Q: The target is a plasmid stabilization protein from Cyanophyceae.

Target sequence: METKTTQNTVEIHPSVLAGLDVLSPEEKERVLNAIASLETFSLEQPLTANIQKFTPADQPPFYLLHATPSYRAIFVVTDGIVEIIDLFLKERLEWFAQPTNKLSTI

Starting minibinder: SPKIVYVDNSPPGRRARRRYIRHITNEIAILKVDVARETREGADPDAVGEKAAIVIILSDKLAEVLN

Computed backbone of the complex, before any changes:
Amino acid sequence: METKTTQNTVEIHPSVLAGLDVLSPEEKERVLNAIASLETFSLEQPLTANIQKFTPADQPPFYLLHATPSYRAIFVVTDGIVEIIDLFLKERLEWFAQPTNKLSTI
Amino acid sequence: SPKIVYVDNSPPGRRARRRYIRHITNEIAILKVDVARETREGADPDAVGEKAAIVIILSDKLAEVLN
Repeated sequence: METKTTQNTVEIHPSVLAGLDVLSPEEKERVLNAIASLETFSLEQPLTANIQKFTPADQPPFYLLHATPSYRAIFVVTDGIVEIIDLFLKERLEWFAQPTNKLSTI
Repeated sequence: SPKIVYVDNSPPGRRARRRYIRHITNEIAILKVDVARETREGADPDAVGEKAAIVIILSDKLAEVLN
């Protein structure tokens, strides 16, 4: 039973929303529902299995949400606002992360 | 009622767009520094590779937003 009452505003920018236009209505709804669930995201609770933190300890946190099996979202949290930075297919992340497809010498 | 705000071209929406661009730019910068440090320190290459991929994805998004 959930006892936390954290309430965030979730901001979505047009450039992020436009990437959803190619989805079926059902798939788009699933992505938006996952994003909407961040209304109750709390920095005071352990991360759920579908959320991964990327920042070093001394920097403002950036997070990766597994919105659906196929979709990932990057978000930041500041003062009760969850800002969706980007939405993308997991295959795009996997493509650029592959050792044989390195695009950078970072 | 939903707590999702869809940013528009109103004056408050234009301020939110500037903040969004700043946040994308900041994340790219932070992740690049992180990747460089973790590479030098020999961190898990799969985790470093994932961060580097995110840098590429966000750089493409920033270029899109600025055009």

A: All structures and binding changes discussed here are computed predictions, not laboratory measurements.

Q: What does the first step, K61→T in the binder's second helix, do?

A: K61 hydrogen-bonds to the backbone of target S15 and lies against target D86. The swap is predicted to be very damaging, and the binder can no longer be placed with confidence. Threonine probably lacks the reach for those contacts, and it brings no positive charge to complement the aspartate.

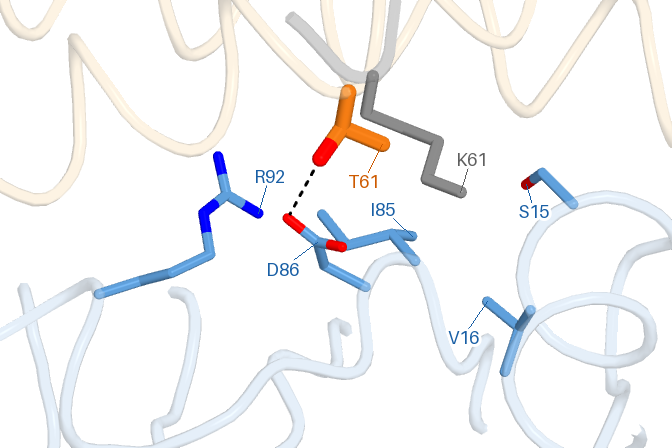
K61→T, with the old side chain in gray, the new one in orange and target S15, V16, I85, D86 and R92 in blue. The close-ups each come from a single predicted structure, whose polar contacts are dashed; only those that persist from model to model count as bonds in the text.

Q: And D60→N, next door?

A: Binder D60 forms a salt bridge with target R92. The variant is a far poorer predicted binder than the parent, meaning the best design so far, and has no reliable bound position. Asparagine is nearly the same size but neutral, which suggests that the charge matters.

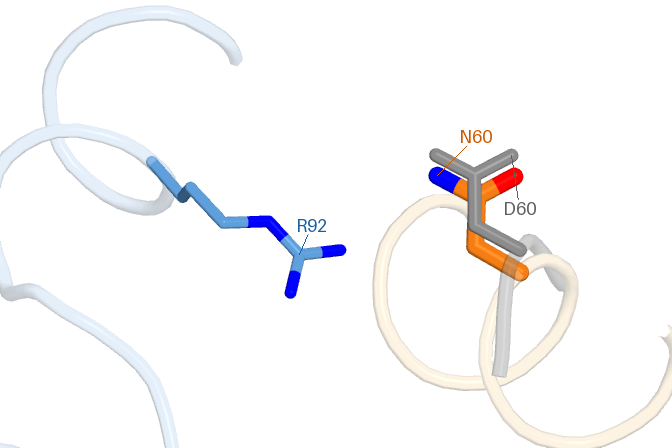
D60→N beside target R92.

Q: What about L58→D in the same helix?

A: L58 rests against target I74 and D86. This swap is predicted to be severely harmful, leaving the complex uncertain. Aspartate would remove a hydrophobic contact and put a negative charge near another, a likely source of repulsion.

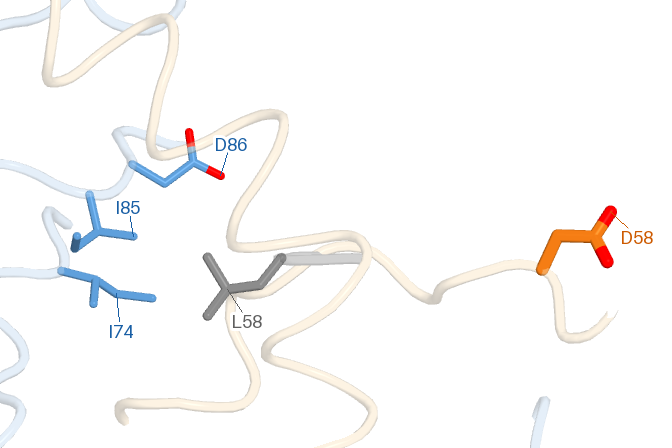
L58→D overlaid on the parent's pose, with target I74, I85 and D86.

Q: How does K3→M, in the binder's opening loop, fare?

A: K3 shares a backbone hydrogen bond with target V10. Methionine makes a much poorer predicted binder, with no dependable placement. It could form the same backbone bond, so the cause may be the loss of positive charge near target E39.

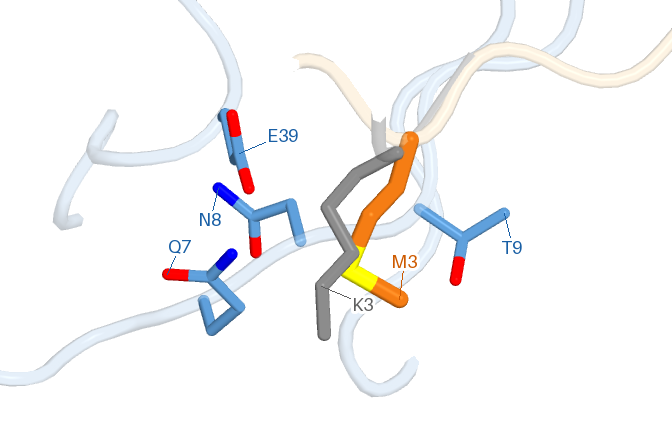
K3→M with target Q7, N8, T9 and E39.

Q: What happens with V5→H in the binder's strand?

A: V5 touches target T9 and pairs through its backbone with target V10 and I12. Histidine is predicted to be highly damaging, and no clear binding mode emerges. Valine's branched side chain favors an extended strand, so a bulkier, more polar ring may unsettle the pairing.

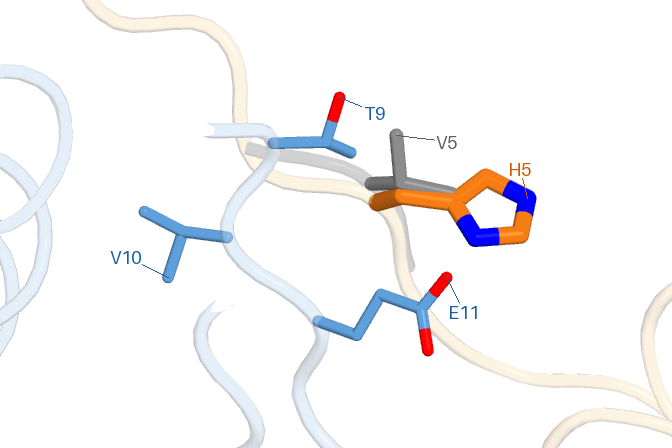
V5→H alongside target T9, V10 and E11.

Q: And E50→F, back in the binder's second helix?

A: E50 lies against target F54 and L93. The result is a far poorer predicted binder whose position is unresolved. Those hydrophobic neighbors might seem to suit phenylalanine, but perhaps the rigid ring does not fit where a flexible chain with a polar tip does.

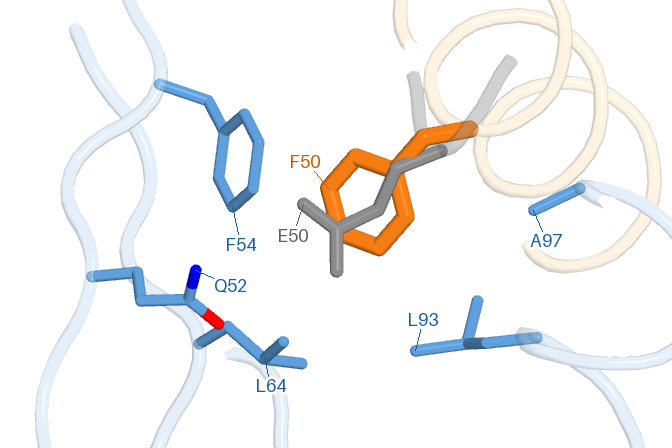
E50→F among target Q52, F54, L64, L93 and A97.

Q: What does N26→E do in the binder's first helix?

A: N26 has no consistent contact with the target in the parent. Even so, the swap is predicted to be very harmful. There is no trustworthy complex to inspect, and the parent's contacts do not explain the loss.

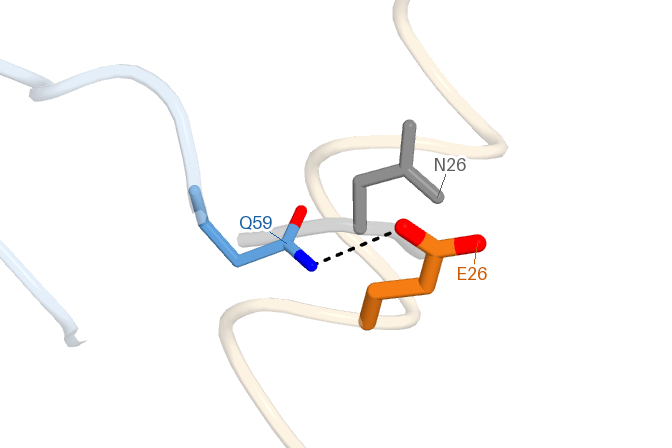
N26→E near target Q59.

Q: How about V35→I, farther along that helix?

A: V35 also lacks a steady partner on the target. Adding a single carbon gives a much poorer predicted binder that cannot be positioned reliably. The contacts offer no reason for this.

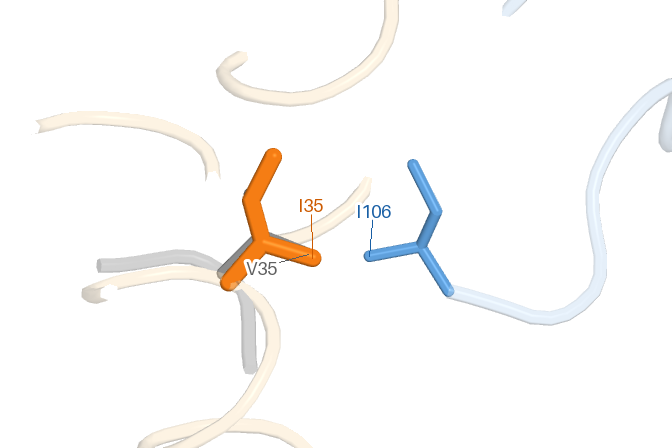
V35→I overlaid on the parent's pose, with target I106.

Q: What comes of L31→G, also in the first helix?

A: L31 only grazes target F54. Removing its side chain is predicted to be severely damaging, and the bound arrangement becomes uncertain. So light a contact hardly accounts for that, but glycine may loosen the helix or leave a gap in the binder's own packing.

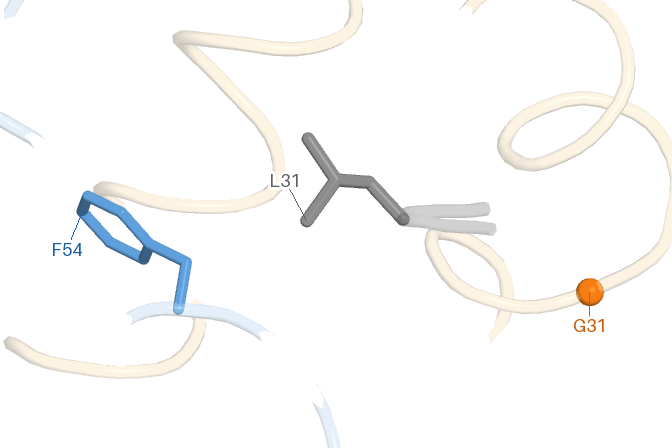
L31→G overlaid on the parent's pose, with target F54.

Q: And T39→A in that helix?

A: T39 makes no lasting contact with the target. The swap is predicted to be harmless but brings no gain, so the parent stays. Alanine finds no partner either, which suggests that this position contributes little to the interface.

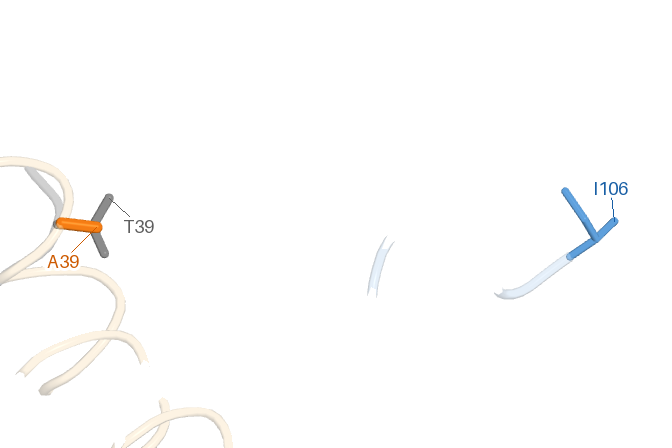
T39→A with target I106.

Q: What about A16→L, near the start of the same helix?

A: A16 brushes target E11, H13 and E83. With leucine, the design is a far poorer predicted binder and has no convincing placement. A large hydrophobic side chain may crowd this polar patch.

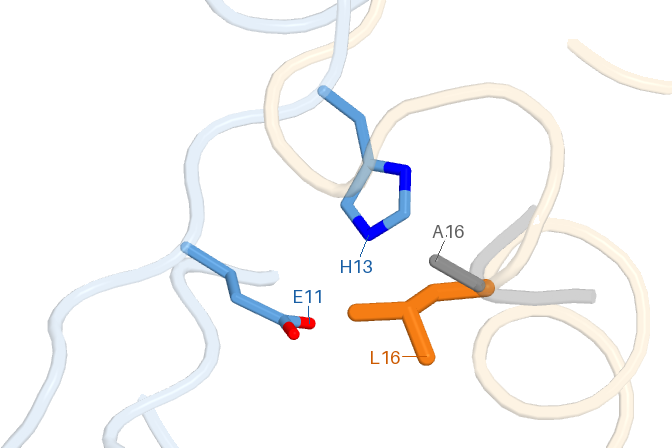
A16→L overlaid on the parent's pose, with target E11 and H13.

Q: How does the binder take N26→M?

A: The swap again replaces an asparagine with no stable target contact. Like glutamate, methionine is predicted to be very harmful and leaves the pose in doubt. Since charged and nonpolar replacements both fare badly, asparagine's shorter polar side chain may matter, though the contacts do not show why.

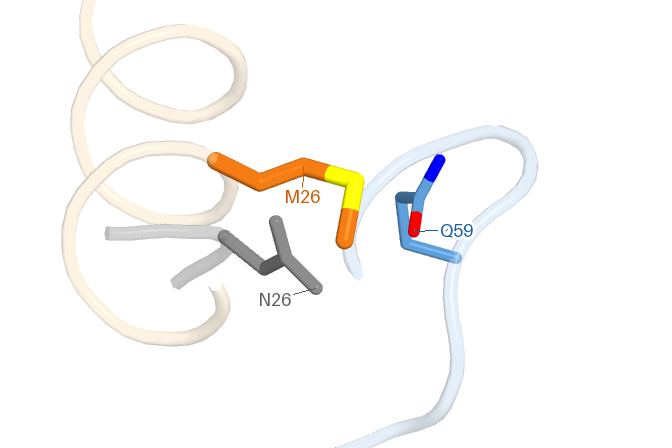
N26→M near target Q59.

Q: What does I30→G do in the first helix?

A: I30 lightly touches P56 and Q59 in a target loop. The variant is a far better predicted binder and becomes the parent. G30 skims those residues and target A57. Elsewhere, binder V7 gains contact with target E11, binder R19 forms a salt bridge with target E83, and binder N26 meets target Q59. Removing the bulky side chain probably lets the helix settle against the loop.

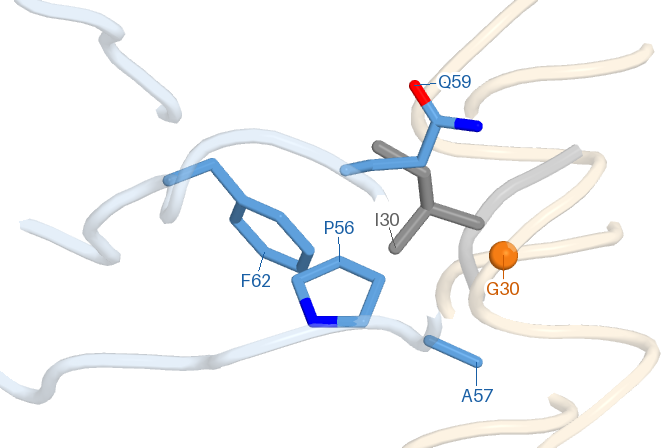
I30→G with target P56, A57, Q59 and F62.

Q: With G30 in place, what about E27→I, a turn away?

A: Binder E27 sits against target F62. This swap is predicted to be helpful, so it joins G30 in the parent. I27 keeps that contact, and a hydrophobic side chain likely suits the aromatic ring better than a charged one. Binder G30 gains a backbone hydrogen bond with target A57, while binder V7 and R17 reach target P14 and H13, respectively. The salt bridge from binder R19 to target E83 is lost.

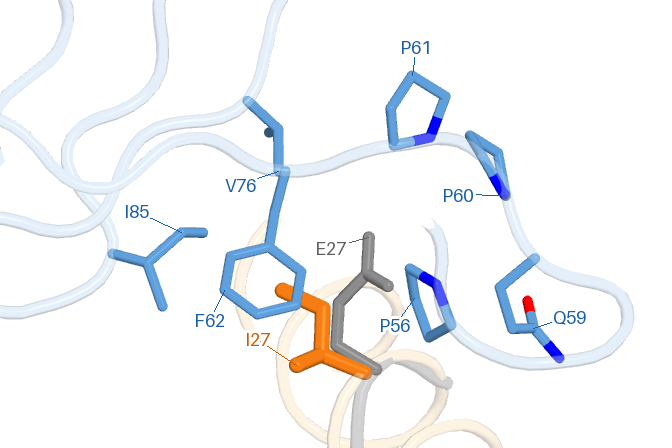
E27→I with target residues including P56, Q59, F62, V76 and I85.

Q: And Y20→R in the same helix?

A: Y20 nestles among target H13, V16, E83 and I85. It hydrogen-bonds to target S15 and the backbone of I85, and its own backbone bonds to target E83. Arginine is predicted to be tolerated, without benefit, and is not kept. R20 retains the contacts with target H13, S15 and I85 but gives up V16 and E83.

Binder R19 regains its bridge to target E83, and binder H23 meets target I85. Meanwhile, binder V7, R17 and K61 lose their respective links to target P14, H13 and S15. The gains and losses plausibly cancel.

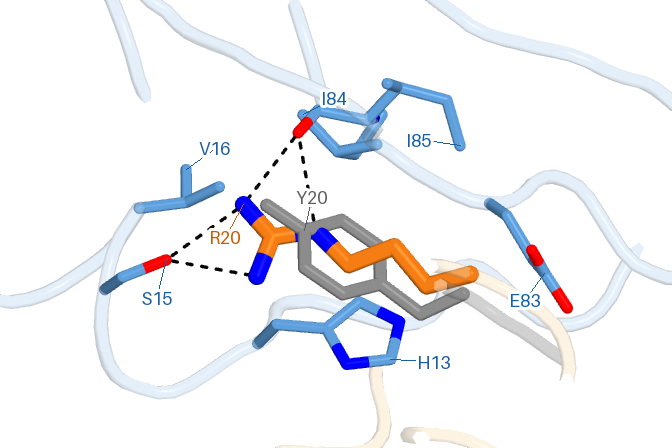
Y20→R among target H13, S15, V16, E83, I84 and I85.

Q: What happens with D34→Q, farther along the first helix?

A: D34 leans on target P56 and A57 and hydrogen-bonds to the latter's backbone. The variant is neither a better nor a poorer predicted binder, so the parent stands. Q34 only skims target T55, P56 and A57. Binder A52 picks up target K102, while binder Y20 loses target V16 and binder E50 loses a hydrogen bond to target Q52. The aspartate's hold on the loop appears dispensable.

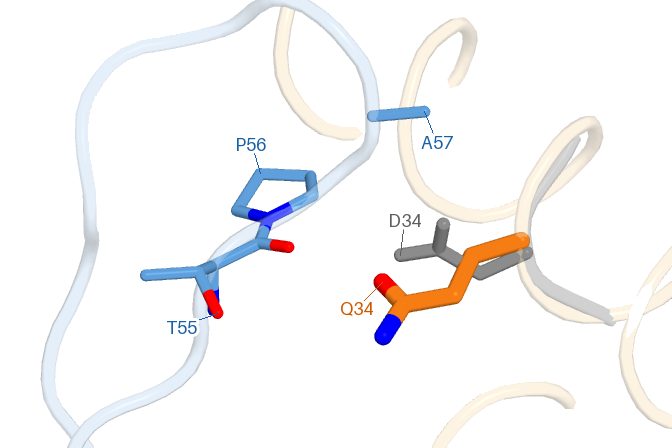
D34→Q beside target T55, P56 and A57.

Q: How about I54→Y in the binder's second helix?

A: I54 contacts target F54 and F62. This step is predicted to be harmless but no improvement, and the parent is unchanged. Tyrosine keeps both partners and extends to target L64, I74 and L93. However, binder V7, R17 and Y20 lose contact with target P14, H13 and V16, respectively. The hydrophobic patch seems to have room for a ring, perhaps at the cost of fit elsewhere.

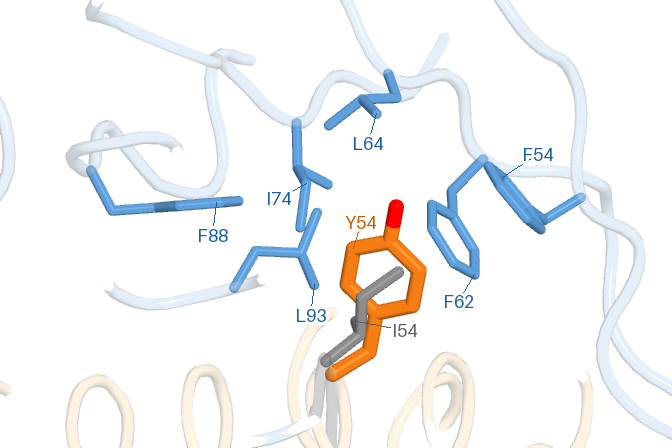
I54→Y among target F54, F62, L64, I74, F88 and L93.

Q: Which design ranks best overall?

A: The one carrying I30→G and E27→I, a far better predicted binder than the start, with a confidently modelled interface.

Its sequence: SPKIVYVDNSPPGRRARRRYIRHITNIIAGLKVDVARETREGADPDAVGEKAAIVIILSDKLAEVLN

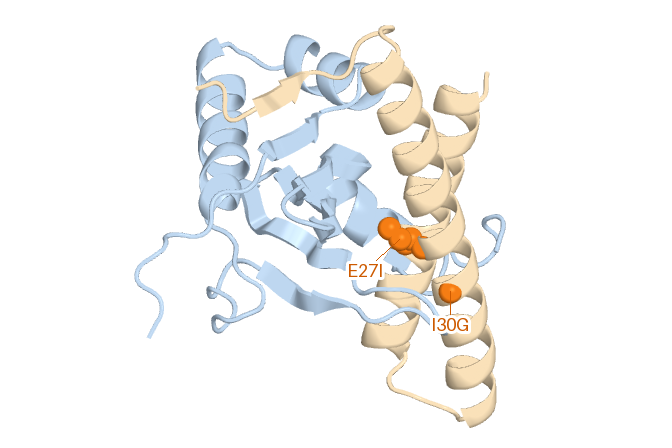
The whole final complex, with the target in pale blue, the binder in pale orange and the swaps E27→I and I30→G as orange spheres.

Q: What does this target want from a binder?

A: The predictions favor a short strand and two helices. Binder K3, V5 and V7 pair through their backbones with the target strand at V10 and I12, while the hydrophobic side chains of binder I4 and Y6 cover target I12.

In the first helix, they favor glycine at 30 beside the target loop around A57, and hydrophobic isoleucine at 27 against target F62. Position 20 takes a long side chain able to hydrogen-bond, either tyrosine or arginine, and binder R19 and H23 make polar links to target E11 and E83.

In the second helix, binder A53, I54, I56, I57 and L58 cover a largely hydrophobic surface that includes target F54, I74, L93 and F96. Beside them, the preference is for a negative charge at 60 facing target R92 and lysine at 61 bridging to target D86.

The predictions argue against removing the charges at binder positions 3, 60 and 61, and against aspartate at 58, histidine at 5, leucine at 16 or phenylalanine at 50. They also favor keeping binder N26, L31 and V35, although these have little contact with the target at the start. Alanine at 39, glutamine at 34 and tyrosine at 54 are each tolerated, with no predicted advantage.